# Side-chain recognition between a minibinder and a cytochrome P460 family protein

The starting design was a helical minibinder of 86 residues, set against strands, loops and a helical stretch of a cytochrome P460 family protein from Alphaproteobacteria. All structures and binding effects described here came from computation, not experiment.

Target sequence: MFETMKAAYAKSDKGDASGYSNWRQYSTQAYVSDTHGGRYVQNWGNSAAKAYGLYENAGTFPPGAKLGKDSFGVNAKGDVSVGPLFLMEKMQAGFNPDSDDWRYTMVMPNGSVFGTTNGAGSDNVAFCIGCHQSVTPEQDNVMLLPEEYRVK

Starting design: SRRRRKEIVRENARKSKNTESLREIVKILREVVEDSSSVKDFFIKLGEQHMDIVFDIALIYSDLKYAGIKTAREFVDLLDEVAKEQ

The predicted pose of the binder on its target:
Amino acid sequence: MFETMKAAYAKSDKGDASGYSNWRQYSTQAYVSDTHGGRYVQNWGNSAAKAYGLYENAGTFPPGAKLGKDSFGVNAKGDVSVGPLFLMEKMQAGFNPDSDDWRYTMVMPNGSVFGTTNGAGSDNVAFCIGCHQSVTPEQDNVMLLPEEYRVK
Amino acid sequence: SRRRRKEIVRENARKSKNTESLREIVKILREVVEDSSSVKDFFIKLGEQHMDIVFDIALIYSDLKYAGIKTAREFVDLLDEVAKEQ
């Protein structure tokens, strides 16, 4: 499944869609996410996002921090399908105060970018901002994976 | 083509973990689209009111947009048509 997701996202022109799999994985296994459509997900972060590994104590993420959540679904017959890749990047101060300067990007398995904050298709991903604001200021818009699946 | 677009809907329905019928999902989408002024507004309201399905709907919409569909109303009308055929 992991190689299938990598191949699907690599169809896009978004460099992080190919590169995120070289980041640190914070999930010990794929797990079902209640907040992203009941899909199996994994959590990734680049070196600038290393504070994610402090979980509840991570604080505010610096510019250049990148977090990724790939996904797949399993139907009632047991067939597996690639879901969206969800990317967050902390931009420089002033990028978009309404999102605390986070840039959200959604990469689809068909190779398209569904949208990116302040970029092409930004209207399509505007809803991400509202949900992620529910964990600010304490978590700086960053949702934490369940404790049982965390790398220690 | 219209035939290709319908097959996209059927393929996505087969992949879905969601046990709700396409007819039930279309009822939700119809209510949201009738209250929406744009694709942006449609997805904002869908995400606010129906977070459990919004990403499944985005996946179908993305495939259909790639196949030439242009508006949220067109999208919902197509799903409705497929649902009536089942």

The binder's helix 4 supplied most of the interface. Its Val54, Phe55, Ala58 and Leu59 covered a largely nonpolar target surface that included Pro84, Phe86, Met106, Met108, Phe114 and Phe127. Binder Asp56 formed a salt bridge with target Arg39, while binder Ser62 and Asp63 hydrogen-bonded to target Asn110. Helices 1 and 3 added further contacts.

Each variant was made from, and compared with, the best design up to that point, called the working design.

## 1. R14E

For the binder carrying R14E, predicted association with the target was on par with the starting design. Arginine and glutamate at this helix 1 position both made a backbone hydrogen bond to target Asn75, which may explain why charge reversal mattered so little. Arg14 was retained.

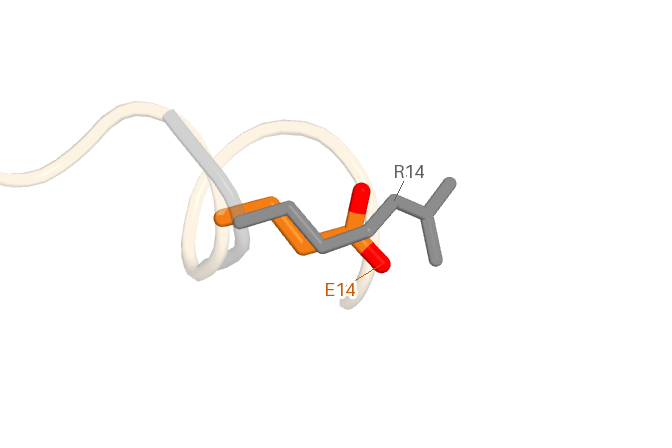
R14E, with the old side chain in gray and the new in orange; target residues, blue in other close-ups, are too distant to appear. Dashes in these pictures mark polar contacts in a single prediction; the discussion ignores those that don't recur across predictions.

## 2. R14K

The likely effect of R14K was that binding became neither stronger nor weaker. Lysine preserved both the positive charge and the backbone hydrogen bond to target Asn75, again suggesting a contact indifferent to the side chain. The working design was unchanged.

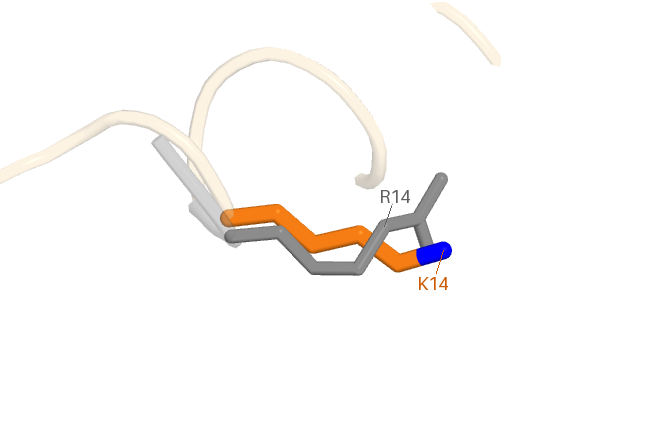
R14K, with no target residue near enough to be drawn.

## 3. K17P

When K17P was examined, modelled binding was enhanced. Lys17, in a binder loop, had only grazed target Gly38, Val74 and Asn75, whereas proline rested against target Arg39 and Gly73. Binder Arg14 also gained a salt bridge to target Asp79, and binder Asn18 a hydrogen bond to the backbone of target Gly37. Proline restricts backbone rotation and may have held the loop in a complementary shape. The substitution was carried forward.

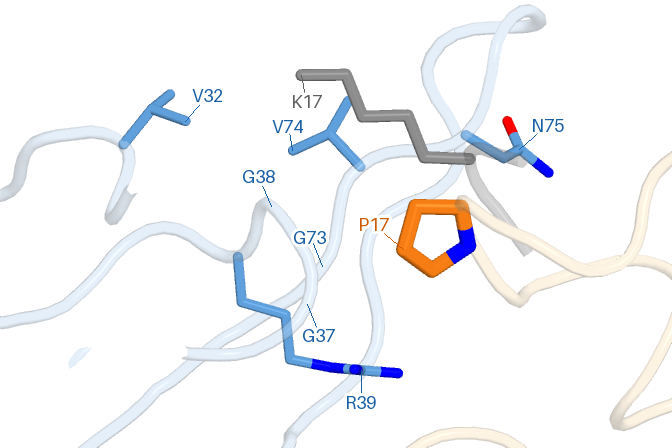
K17P among target residues including Gly38, Arg39, Gly73, Val74 and Asn75.

## 4. I44N

With I44N, computed association was favored over the working design. Ile44, on the binder's helix 3, had been in only light contact with target Asp123 and Phe127. Asparagine hydrogen-bonded to the backbone of that phenylalanine, and binder Leu59 gained contact with target Gly83. A polar amide plausibly suited this spot better than a poorly packed hydrocarbon. Asn44 was adopted.

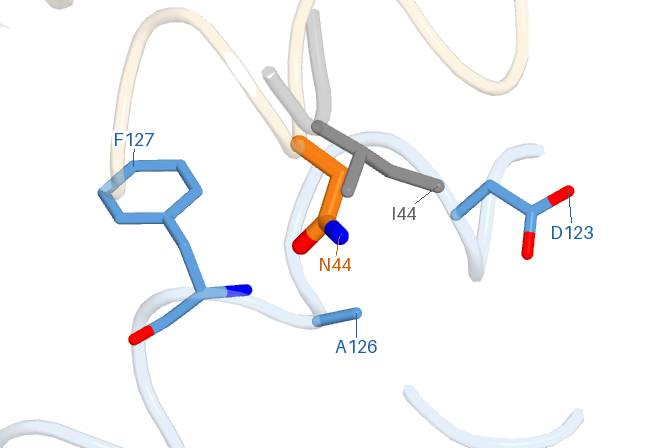
I44N beside target Asp123, Ala126 and Phe127.

## 5. K40E

The expected effect of K40E was stronger binding. Lysine and glutamate at this helix 3 position both lay against target Asp123. The contacts did not explain the gain, since an acid beside another acid would ordinarily be unfavorable. Glu40 entered the working design.

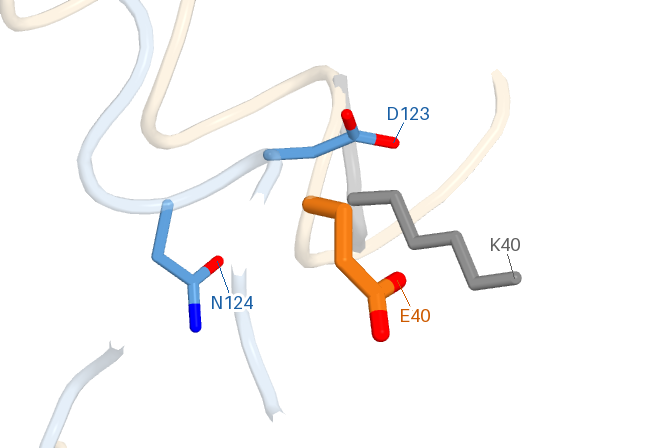
K40E beside target Asp123 and Asn124.

## 6. E40R and D56W

E40R and D56W were examined together, and predicted binding was greatly diminished. Binder Arg40 still met target Asp123, but Trp56 on helix 4 gave up the salt bridge to target Arg39 and found no stable partner. The binder's Arg14, Pro17 and Met51 also lost contacts. Losing the charge pair was a plausible cause, although the substitutions were not tested separately. Neither was kept.

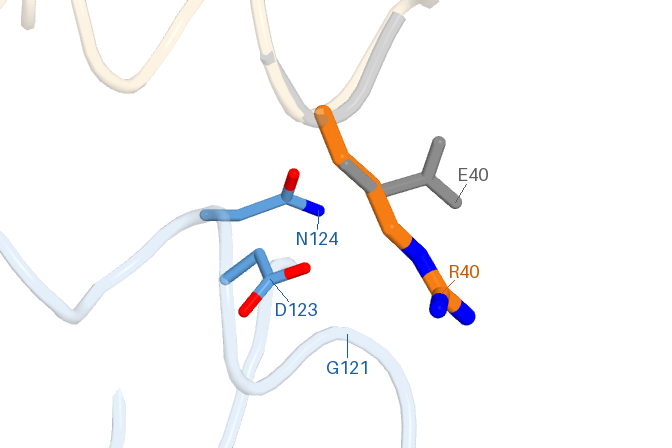
E40R with target Gly121, Asp123 and Asn124.

## 7. K15M and F55I

For the binder carrying K15M and F55I, modelled association was favored over the working design. On helix 1, Met15 kept lysine's contact with target Ser81 and added target Asp79. On helix 4, Ile55 retained the target's His36, Phe86 and Met106, exchanging its Phe127 for Gly37, Arg39 and Pro84. Binder Phe43 reached target Asn124, while binder Asn44 lost its hydrogen bond. The branched isoleucine may have fitted better than a flat ring, but the gain belonged to the pair, and both were kept.

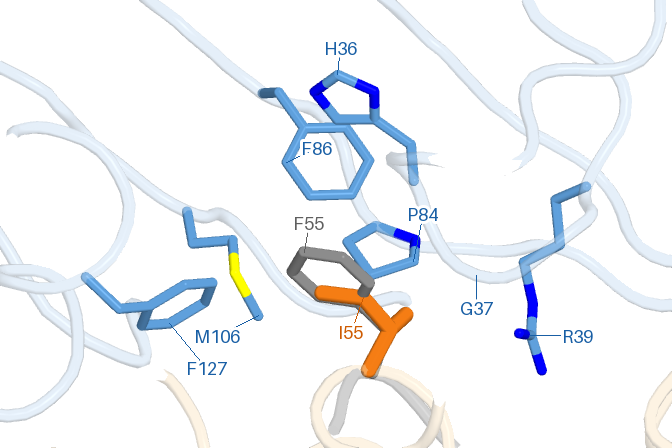
F55I amid target His36, Gly37, Arg39, Pro84, Phe86, Met106 and Phe127.

## 8. F43M and D63L

The predicted effect of F43M with D63L was much weaker binding. On helix 3, Met43 kept target Phe114 but lost target Asn124. On helix 4, Leu63 touched target Asn110 without aspartate's hydrogen bond, and binder Ser62 lost its bonds to target Asn110 and Ser112. Binder Asn44 regained its bond, apparently too little to offset the disturbed polar network and the missing ring. The variant was set aside.

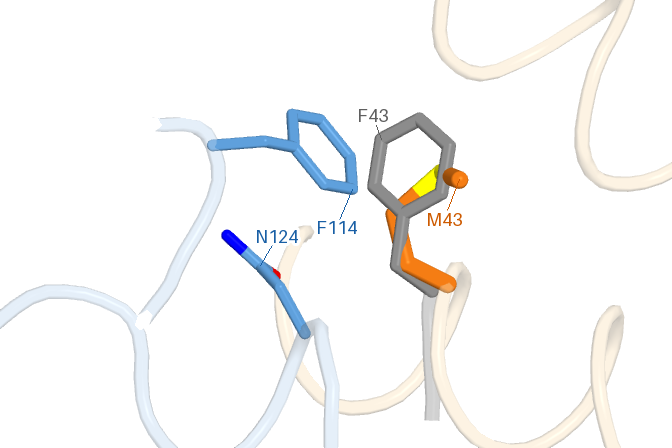
F43M with target Phe114 and Asn124.

## 9. S16E

When S16E was examined, computed binding was diminished. Serine and glutamate in this binder loop both merely brushed target Arg39 and Asn75, and no salt bridge formed. The cost may have been indirect: binder Ile55 lost target Gly37 and Arg39, and binder Ser62 lost its hydrogen bond to target Ser112. Ser16 remained.

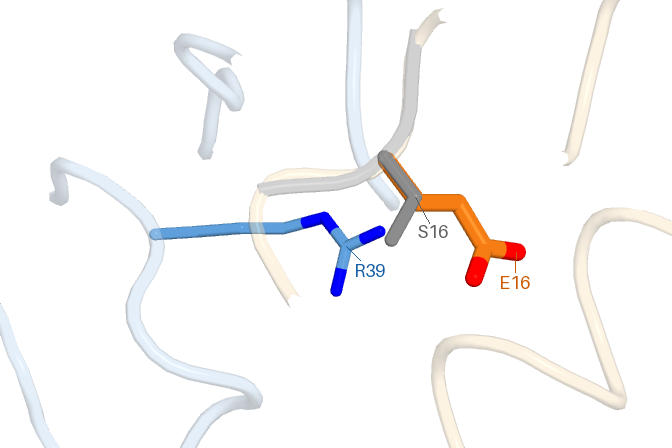
S16E near target Arg39.

## 10. F43M and Y61T

With F43M and Y61T, predicted association was disfavored relative to the working design. Binder Met43 again lost target Asn124, while Thr61 on helix 4, like tyrosine, scarcely met target Phe114. Contacts gained by binder Asn44 and Met51 did not compensate. A repeated decline with F43M suggested that the ring mattered, though that substitution was never tested alone. The pair was discarded.

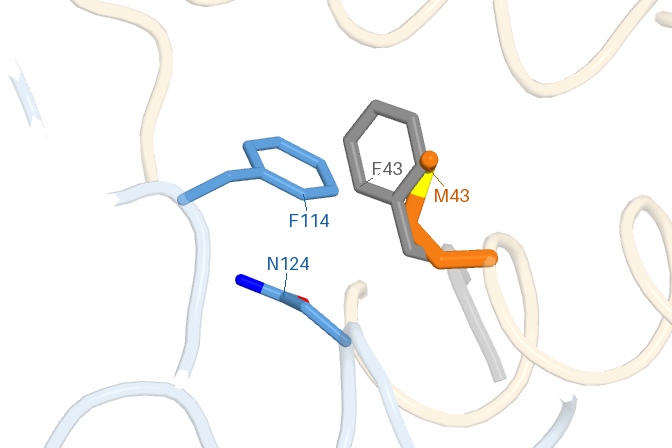
F43M in this variant, beside target Phe114 and Asn124.

## 11. M15L

The likely effect of M15L was that binding stayed about the same. Leucine on helix 1 kept target Ser81 but lost target Asp79, and binder Met51 gained target Thr35. Binder Ser62 lost hydrogen bonds to target Asn110 and Ser112 while keeping its backbone bond to the former, so the lost bonds appeared dispensable here. Met15 stayed.

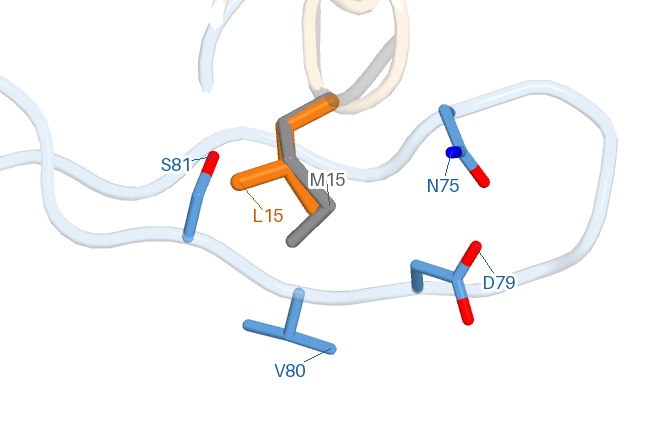
M15L with target Asn75, Asp79, Val80 and Ser81.

## 12. E40K and L59K

E40K and L59K were examined as a pair, and modelled binding was sharply diminished. Binder Leu59 had nestled against target Pro84, Met108 and Pro109; lysine kept only the last. Binder Lys40 added target Ala126, while binder Phe43 and Ile55 lost some partners. Charge on a nonpolar patch was probably costly, as was reversing the favorable K40E. Neither substitution was retained.

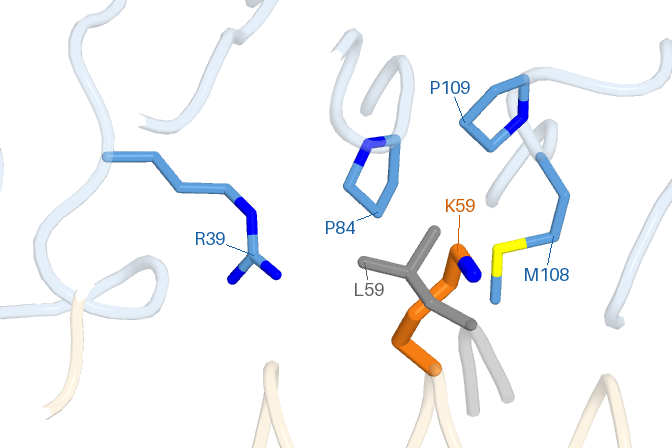
L59K with target Arg39, Pro84, Met108 and Pro109.

## 13. E40Y and S62Y

For the binder carrying E40Y and S62Y, computed association was strongly disfavored relative to the working design. Binder Tyr40 added contact with target Ala126. Binder Tyr62 lay against target Met108, Ser112 and Phe114 and hydrogen-bonded to the serine, but no longer to target Asn110. Binder Phe43 lost target Phe114 and Asn124, suggesting that a bulky ring had crowded the interface. The working design stood.

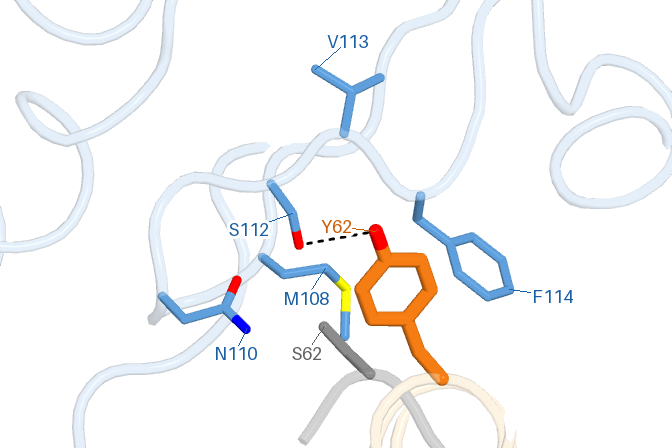
S62Y with target Met108, Asn110, Ser112, Val113 and Phe114.

## 14. M15S and L59R

The expected effect of M15S with L59R was far weaker binding. Binder Ser15 only skimmed target Asn75 and Ser81, and neighboring Arg14 lost its salt bridge. Binder Arg59 hydrogen-bonded to the backbone of target Val82, but abandoned leucine's nonpolar contacts and brought positive charge near target Arg39. Lost packing and repulsion may both have contributed. Neither substitution was adopted.

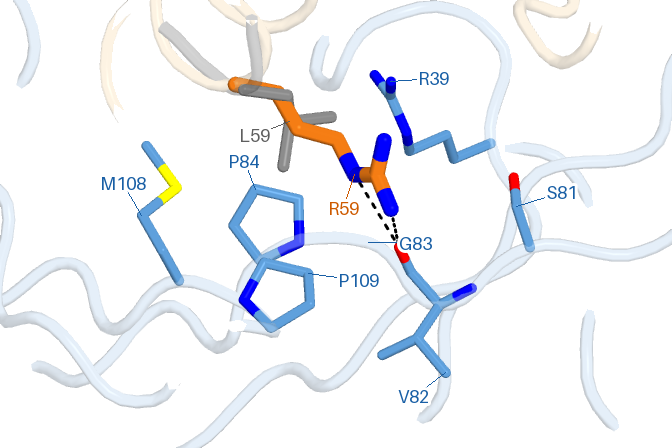
L59R among target residues including Arg39, Val82, Pro84, Met108 and Pro109.

## 15. N44G and Y66L

When N44G and Y66L were examined together, predicted binding was enhanced. On helix 4, Tyr66 had hardly reached target Asn110 and Ser112, whereas leucine settled against that asparagine. Binder Asn44 had by then only marginal contacts, so glycine sacrificed little. Binder Glu40 eased away from target Asp123, perhaps relieving repulsion, and binder Ile55 and Ser62 lost contacts with target Arg39 and Ser112, respectively. Neither substitution could be credited alone, and both were carried forward.

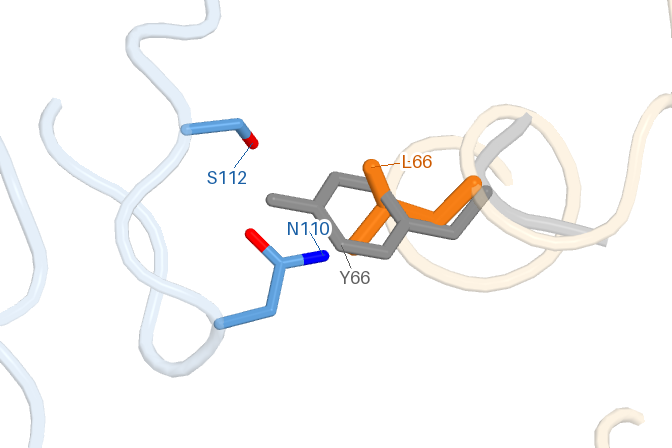
Y66L beside target Asn110 and Ser112.

## 16. P17K and E40K

With P17K and E40K, modelled association was heavily disfavored relative to the working design. Binder Lys17 replaced proline's packing against target Arg39 and Gly73 with glancing contacts at target Gly38 and Val74. Binder Lys40 lay against target Asp123, and binder Ile55 lost target Gly37. The decline agreed with variants 3 and 5, whose substitutions this pair reversed. Neither lysine was kept.

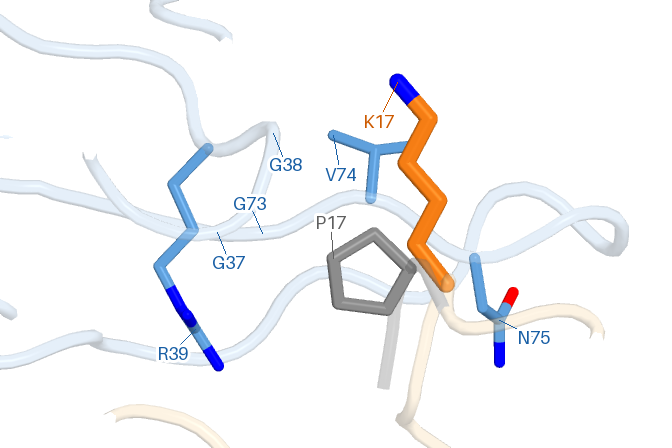
P17K with target Gly37, Gly38, Arg39, Gly73, Val74 and Asn75.

## The final design and the target's preferences

Variant 15 was the best overall. It carried K15M, K17P, K40E, I44G, F55I and Y66L, ranked far above the start in predicted binding, and had a confidently modelled interface.

Final design: SRRRRKEIVRENARMSPNTESLREIVKILREVVEDSSSVEDFFGKLGEQHMDIVIDIALIYSDLKLAGIKTAREFVDLLDEVAKEQ

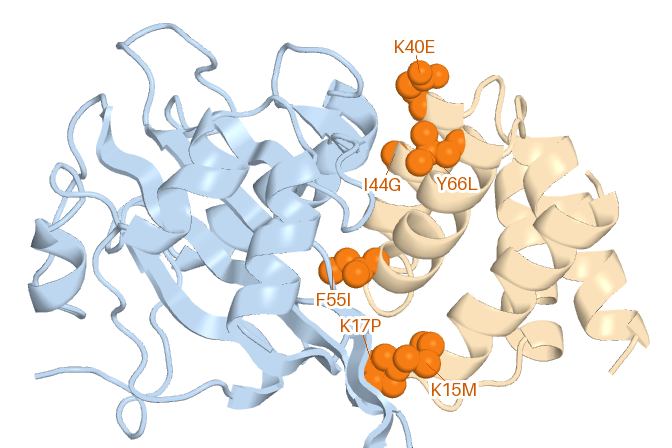
The final complex, with the target in pale blue, the binder in pale orange and side chains that differ from the start as orange spheres.

The predictions favored a nonpolar face on the binder's helix 4, with Ile55 against target His36, Pro84 and Phe86, and Leu59 against target Pro84, Met108 and Pro109. The binder's aromatic Phe43 and small Ala58 covered target Phe114, and its Met51 and Val54 covered target Phe127, although positions 51, 54 and 58 were never varied. Around this core, the preferred designs paired an acidic Asp56 with target Arg39, and offered target Asn110 a small polar Ser62, a hydrogen-bonding Asp63 and an aliphatic Leu66.

Elsewhere on the binder, the predictions favored proline at 17, glutamate over lysine at 40, and asparagine or, alongside Leu66, glycine at 44. Methionine and leucine served about equally at 15, and position 14 tolerated either charge in the starting design. They disfavored glutamate at 16 and, on the evidence of paired substitutions only, positive charge at 59, large aromatics at 56 or 62, leucine at 63 and loss of the ring at 43.